Designing an antibody Fv against a bacterial DUF433 domain-containing protein

Target, the DUF433 domain-containing protein: MHNNKILYNGLKIERTDHPHIVRVSGVGGGEPIIMGTRIMVRTIIEQYQMGSSVEEILWDYPNLTSAQVHDALSYYHDHKAEMDAILAQATYEYWQPVILQLGTHHAKTVSQ

Starting Fv, with heavy (HC) and light (LC) chains each numbered sequentially: VH: QVQLQESGPGLVKPSQTLSLTCTVSAYSTLRHVRDNWIRQHPGKGLEWIGYIHSYPYTNYNPSLKSRVTISRDTSKNQFSLKLSSVTAADTAVYYCARESFRKGFDSWGQGTTLTVSS VL: DIQMTQSPSSLSASVGDRVTITCRASQNVTNRLAWYQQKPGKVPKPLIYSATSLESGVPSRFSGSGSGTDFTLTISSLQPEDVATYFCHQDTSNSWTFGAGTKLELK

Folding the sequences together gives this model.
């Protein structure tokens, strides 16, 4: 399937222990993503933790299958320490510009 | 209760870029909604152009994809269509429409007519 | 891409008639089919979602049936206010498609 080569700019696909979850260096900062997409596992977990059902997630991301969404949820539970660290860092990056805007410099912190 | 209103020019010359904006009035959530552009050619059915989701995913009609950009300005409660390199074939009524989980396209703008003429 | 073929393209019927409009998908769309009503000079209004589910506020004379590739919108007893163009719509792929529409008129 030629979509993955174009989708990932020819970057190497690193498989995980989950059939639908891969890493591609340079896509999502190398975070686990759903194979054939640029959608991070973290994105699915964030939606689920905010109260979205699997059905709502499938509607929001119509390219995804039920198997892919459930595999992302399963990956979270199999790799909980890794994923909790990723989720904590994403929360920091979201709030760091808000905190710095209240204090000092906010323009460069989003990229870090 | 969600109200949508299209704005933009009524006439565009061939080869120019059409730029339309949809303003969403009334308080609304962006969760589980897709904000769409849909057009209707004279005497014809509806043609889906594309949508933008709140998690900055866009999806475009493959036949139009090379010419379409849809974007959102959340601070103004607006989303916009740019359609480049227009021809007479792009003459249509353009609608913005909000699509909601299990409700379909349940909120539409009134439509704005675009004519492409030399 | 998935083509949606509506038939008939137009029809005339009398008040009280049972009206049937069909929509055929070129590929299996499961139950991801919706029906819309567009009255002259008005914007489309949703009628049916998920092939068979009636939208809130839609009269019970409207019903939807079918799954997969063959779908039907039925008006059990036509009323004068039902004069409109009816469209089907599918959303099972990245390319959402509408049928060409069926124009319904009174005799």
């Amino acid at each position: 399937m030629h979509n993955n080569k174009i989708l990932y700019n020819g970057l190497k696909i690193e498989r995980t222990d989950h059939p639908h979850i891969v890493r591609v260096s340079g896509v999502g900062g190398g975070e686990p993503i759903i194979m054939g997409t640029r959608i991070m596992v973290r994105t699915i977990i964030e939606q689920y933790q905010m109260g979205s059902s699997v059905e709502e997630i499938l509607w929001d991301y119509p390219n995804l299958t039920s198997a892919q969404v459930h595999d992302a949820l399963s990956y979270y539970h199999d790799h909980k320490a890794e994923m909790d660290a990723i989720l904590a860092q994403a929360t920091y990056e979201y709030w760091q510009p808000v905190i710095l805007q209240l204090g000092t410099h906010h323009a460069k912190t989003v990229s870090q | 209760q969600v109200q949508l209103q299209e704005s933009g020019p009524g006439l565009v010359k061939p080869s120019q870029t059409l730029s339309l904006t949809c303003t969403v009035s009334a308080y609304s959530t962006l969760r589980h909604v897709r904000d769409n552009w849909i057009r209707q050619h004279p005497g014809k059915g509806l043609e889906w152009i594309g949508y933008i989701h709140s998690y900055p995913y866009t999806n475009y009609n493959p036949s139009l994809k090379s010419r379409v950009t849809i974007s959102r300005d959340t601070s103004k409660n607006q989303f916009s269509l740019k359609l480049s390199s227009v021809t007479a074939a792009d003459t249509a009524v353009y609608y913005c429409a909000r699509e909601s989980f299990r409700k379909g396209f349940d909120s539409w703008g009134q439509g704005t007519t675009l004519t492409v003429s030399s | 891409d998935i083509q949606m073929t509506q038939s008939p393209s137009s029809l005339s019927a009398s008040v009280g008639d049972r009206v049937t409009i069909t929509c055929r998908a070129s590929q299996n769309v499961t139950n991801r089919l919706a029906w819309y009503q567009q009255k002259p000079g008005k914007v489309p209004k949703p009628l049916i979602y998920s092939a068979t589910s009636l939208e809130s506020g839609v009269p019970s004379r409207f019903s939807g049936s079918g799954s997969g590739t063959d779908f039907t919108l039925t008006i059990s007893s036509l009323q004068p206010e039902d004069v409109a163009t009816y469209f089907c719509h599918q959303d099972t792929s990245n390319s959402w498609t509408f049928g060409a529409g069926t124009k319904l008129e009174l005799k």

Every structure and binding outcome described here is a computational prediction, not a measurement.

1. What does HC R31K do in CDR-H1? Prediction: affinity stays about the same. HC Arg31 hydrogen bonds to target Ser52, whereas lysine bonds to the backbone of target Met50. One polar contact appears to substitute for another, and the starting design remains the current lead.

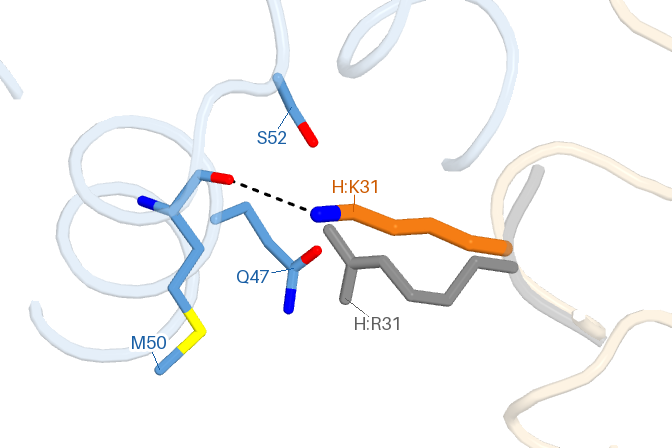
HC R31K near target Gln47, Met50 and Ser52, with the old side chain gray, the new one orange and target residues blue. Only one of the repeated predictions is pictured each time, with dashes for its possible hydrogen bonds; the text goes by what most predictions agree on, which may be fewer bonds.

2. How does HC H53N/P56G fare in CDR-H2? Prediction: the pair is expected to strengthen binding. HC His53 hydrogen bonds to target Asp60 and rests against it, while the smaller asparagine bonds to its backbone. Neither proline nor glycine at HC 56 makes a lasting contact, and HC Arg102 loses its salt bridge to target Glu55. A more flexible loop may help asparagine settle, but neither replacement can be credited alone. Both enter the current lead.

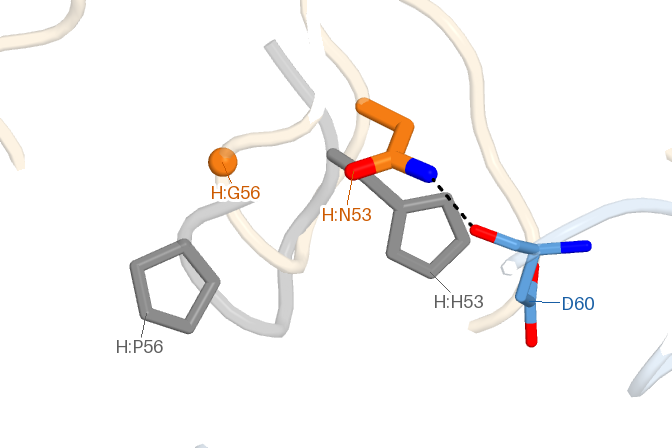
HC H53N/P56G with target Asp60.

3. What follows from HC H32G with LC S93G? Prediction: affinity falls. In CDR-H1, His32 hydrogen bonds to target Ser52 and Asp60 and lies against Glu56; glycine only grazes target Trp59 and Asp60. In CDR-L3, position 93 loses a faint contact with target Pro62. The HC Arg102 salt bridge returns, but HC Tyr55 stops packing against target Gln47. Losing the histidine is the likelier cause, though it is not tested alone.

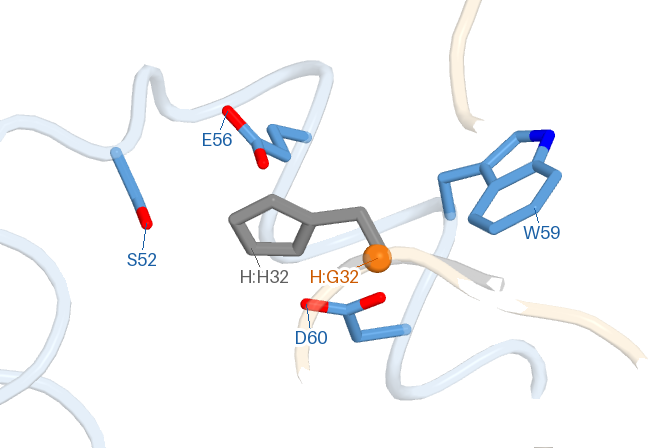
HC H32G with target Ser52, Glu56, Trp59 and Asp60.

4. What happens with HC Y57I in CDR-H2? Prediction: affinity rises. Tyrosine and isoleucine both sit against target Tyr61, so the contacts do not explain the gain. A compact, branched hydrophobic side chain may simply fit better beside that ring. HC Ile57 joins the current lead.

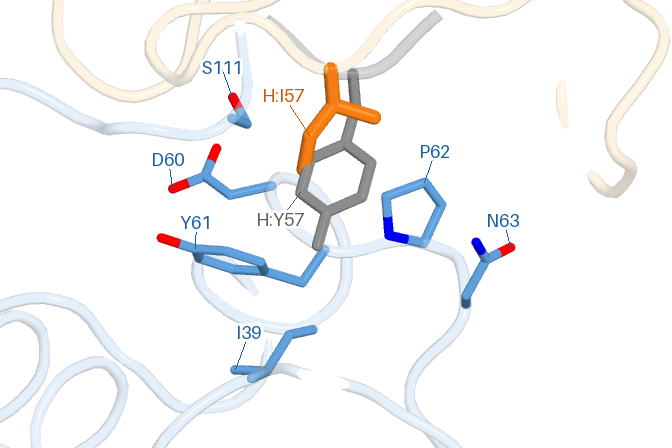
HC Y57I with target Ile39, Asp60, Tyr61, Pro62 and Asn63.

5. How does HC R31F/E99R compare? Prediction: the pair is expected to weaken binding greatly. In the current lead, HC Arg31 contacts target Met50 and hydrogen bonds to Ser52, while Glu99 of CDR-H3 lies against target Trp59. The candidate cannot be placed reliably on the target, so its contacts are unknown. Phenylalanine lacks arginine's hydrogen bond donors, and position 99 gains bulk and reverses charge; either could be responsible.

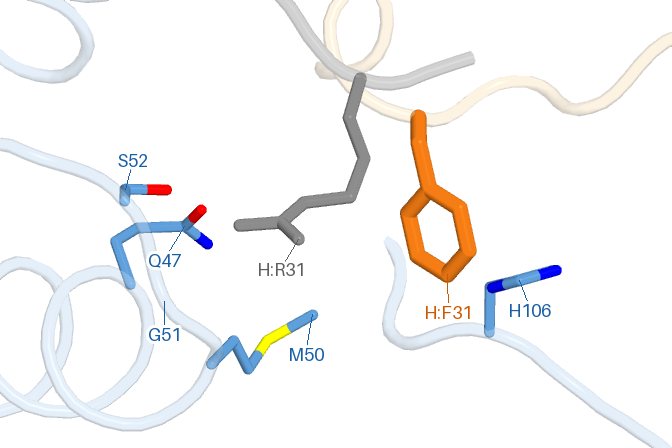
HC R31F, overlaid on the earlier design's pose, near target Gln47, Met50, Gly51 and Ser52.

6. What is the effect of HC G56R? Prediction: binding is essentially unchanged. Neither glycine nor arginine engages the target consistently from this CDR-H2 position, which seems to accommodate a long, charged side chain without using it. The current lead keeps glycine.

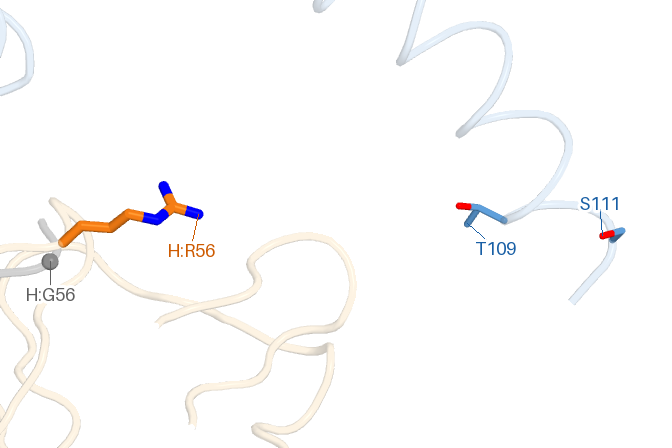
HC G56R with target Thr109 and Ser111.

7. What does HC R34L do in CDR-H1? Prediction: it weakens modelled binding. HC Arg34 both packs against target Trp59 and hydrogen bonds to its backbone; leucine keeps only the packing. Target Trp59 gains a backbone hydrogen bond from HC His32 and contact with HC Arg102, but these apparently cannot make up for the lost arginine bond.

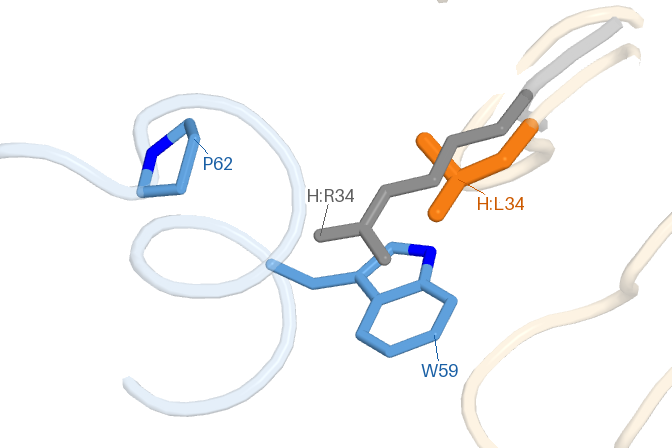
HC R34L with target Trp59 and Pro62.

8. Where does HC I57D/E99Q take the design? Prediction: affinity falls. HC Ile57 packs against target Tyr61, but aspartate only brushes that residue and Asp60. Glutamine at HC 99 retains glutamate's contact with target Trp59. Lost hydrophobic packing and a negative charge near target Asp60 are plausible causes, although this candidate cannot separate the replacements.

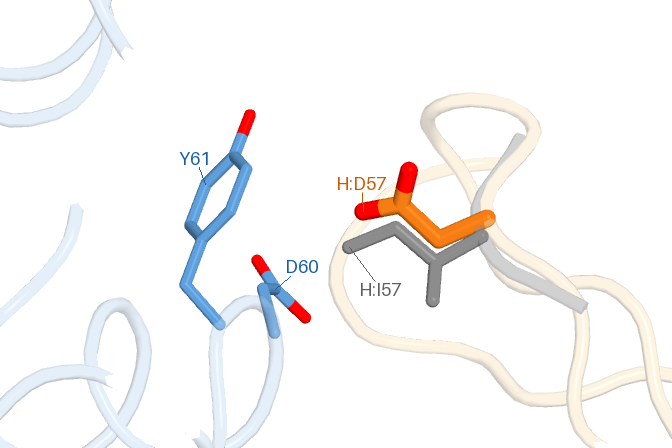
HC I57D with target Asp60 and Tyr61.

9. What comes of HC Y55N in CDR-H2? Prediction: affinity holds roughly level. HC Tyr55 hydrogen bonds to target Gln47 and packs against Gln47, Asp60 and Tyr61; asparagine makes only glancing contact with the last two. The tyrosine's contacts thus seem to bring little net benefit. The current lead stands.

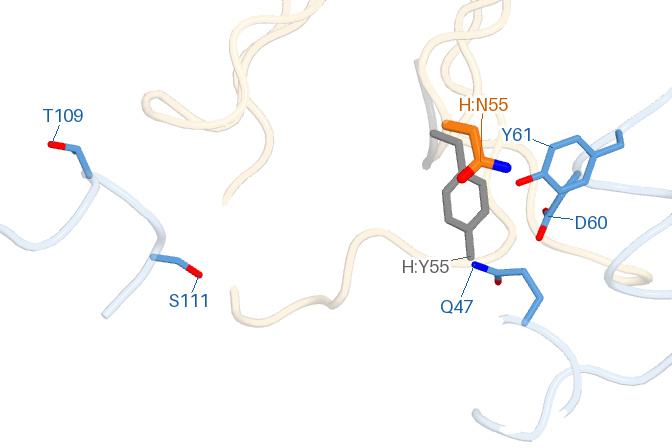
HC Y55N with target Gln47, Asp60 and Tyr61.

10. How does HC R31H/S100T fare? Prediction: binding hardly changes. Histidine at HC 31 gives up the hydrogen bond to target Ser52 and most of the contact with Met50. At position 100 in CDR-H3, serine and threonine both just skim target Trp59. The HC Arg31 contacts look dispensable, but neither replacement is kept.

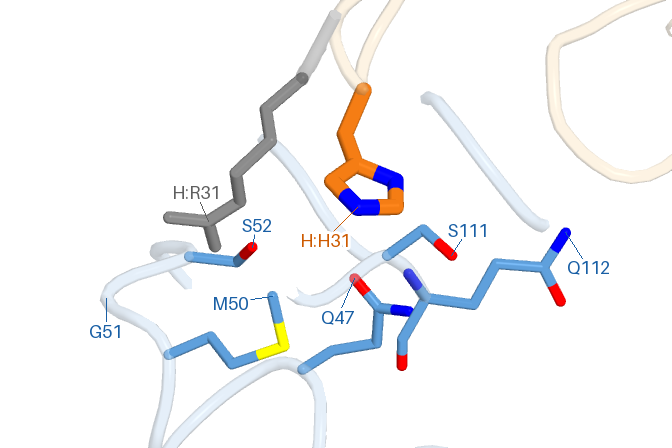
HC R31H with target Gln47, Met50, Gly51 and Ser52.

11. What happens with HC Y55P? Prediction: it strengthens modelled binding. Proline loses tyrosine's contacts with target Gln47 but, unlike asparagine, stays packed against target Asp60 and Tyr61. Its ring restricts the backbone and may hold CDR-H2 in a suitable shape, an inference that the contacts alone cannot establish. This candidate becomes the current lead.

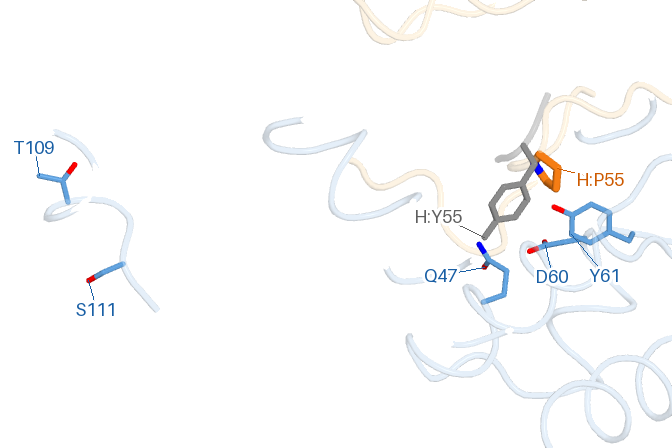
HC Y55P with target Gln47, Asp60 and Tyr61.

12. What does HC E99Q do alone? Prediction: affinity is about the same. The similarly shaped glutamate and glutamine both lie against target Trp59, so the charge seems unnecessary. This points to HC I57D as the liability in candidate 8, although the current lead has since changed. HC Glu99 stays.

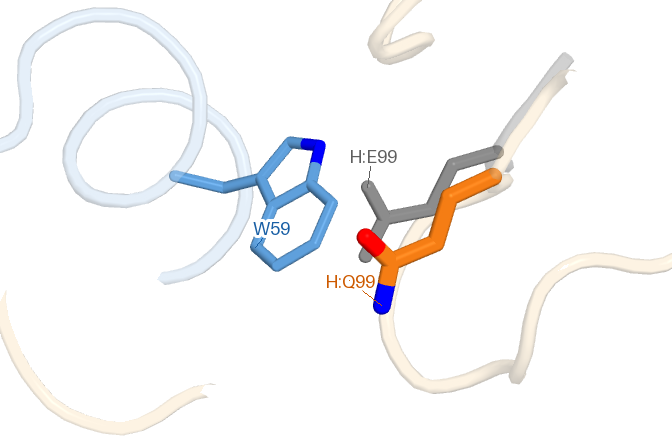
HC E99Q with target Trp59.

13. What follows from HC R34L/F101M? Prediction: affinity falls sharply. Leucine again contacts target Trp59 without bonding to its backbone. In CDR-H3, methionine meets target Glu55, Glu56 and Trp59, just as HC Phe101 does. The loss exceeds that for HC R34L in candidate 7, suggesting that a flexible chain replaces the flat aromatic ring poorly, but HC F101M is not tested alone.

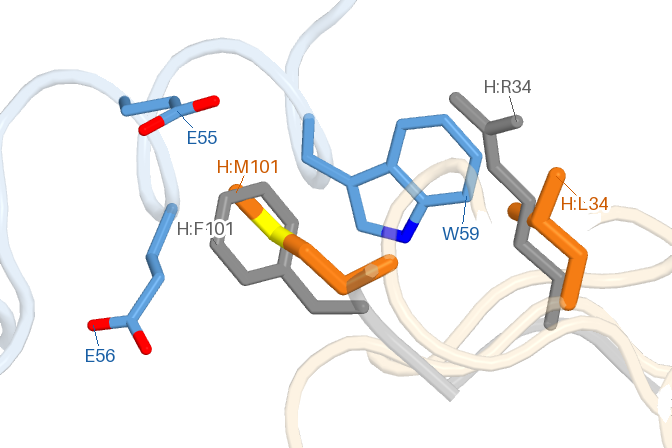
HC R34L/F101M with target Glu55, Glu56 and Trp59.

14. How does LC V29I in CDR-L1 compare? Prediction: binding stays much as it is. Neither side chain keeps in contact with the target, so isoleucine's extra carbon presumably adds nothing to the interface. The current lead keeps valine.

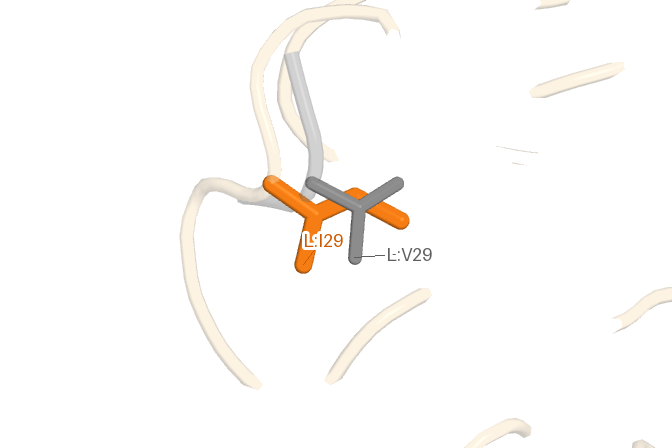
LC V29I, with no target residue near enough to draw.

15. What is the effect of LC T52S in CDR-L2? Prediction: affinity scarcely moves. Serine keeps the hydroxyl and drops a methyl group, and neither residue has a regular partner on the target. The replacement is set aside.

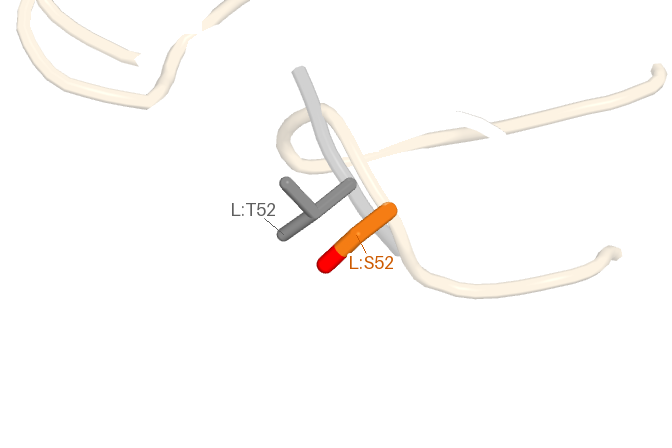
LC T52S, with no target residue close enough to show.

16. What does LC T30G do in CDR-L1? Prediction: there is no appreciable change in binding. This position lacks a stable target contact before and after, which probably explains why its side chain can be removed. Threonine is retained.

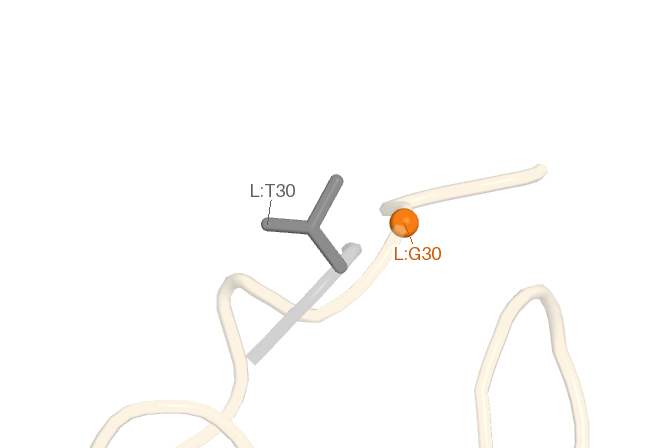
LC T30G, with no target residue within drawing range.

17. What comes of HC E99Q/R102K in CDR-H3? Prediction: affinity remains similar. Glutamine preserves the packing against target Trp59, and neither arginine nor lysine at HC 102 holds on to the target. Both conservative replacements appear tolerated, but neither is carried forward.

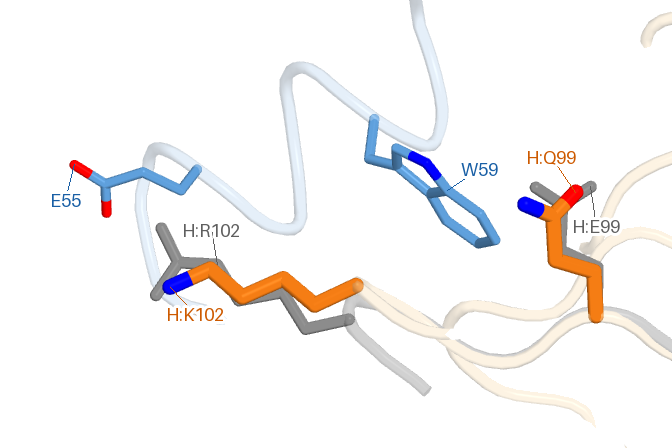
HC E99Q/R102K with target Glu55 and Trp59.

The best design overall is candidate 11, carrying HC H53N/Y55P/P56G/Y57I and an unchanged LC. It is predicted to bind far more strongly than the starting design, and its interface is modelled with confidence.

Final sequence: VH: QVQLQESGPGLVKPSQTLSLTCTVSAYSTLRHVRDNWIRQHPGKGLEWIGYINSPGITNYNPSLKSRVTISRDTSKNQFSLKLSSVTAADTAVYYCARESFRKGFDSWGQGTTLTVSS VL: DIQMTQSPSSLSASVGDRVTITCRASQNVTNRLAWYQQKPGKVPKPLIYSATSLESGVPSRFSGSGSGTDFTLTISSLQPEDVATYFCHQDTSNSWTFGAGTKLELK

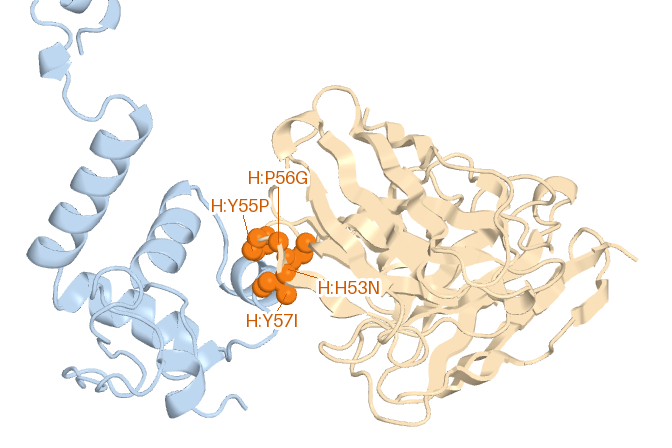
The final complex, with the target pale blue, the binder pale orange and side chains that differ from the start as orange spheres.

The predictions favor a binder whose heavy chain gathers around target Glu55, Glu56, Trp59, Asp60 and Tyr61. At target Trp59, they favor HC Arg34, which combines packing with a backbone hydrogen bond, glutamate or glutamine at HC 99, and probably an aromatic ring at HC 101. HC His32 appears valuable for hydrogen bonding to both target Ser52 and Asp60. Beside target Asp60 and Tyr61, they favor compact CDR-H2 residues: Asn53, introduced with Gly56, for a backbone hydrogen bond, and Pro55 and Ile57 for nonpolar packing.

The predictions argue against leucine at HC 34 and, on evidence from paired replacements, against glycine at HC 32, aspartate at HC 57, methionine at HC 101 and the combination HC R31F/E99R. They give little reason to pursue the salt bridge to target Glu55, the hydrogen bond to target Gln47, or the replacements tried in CDR-L1 and CDR-L2.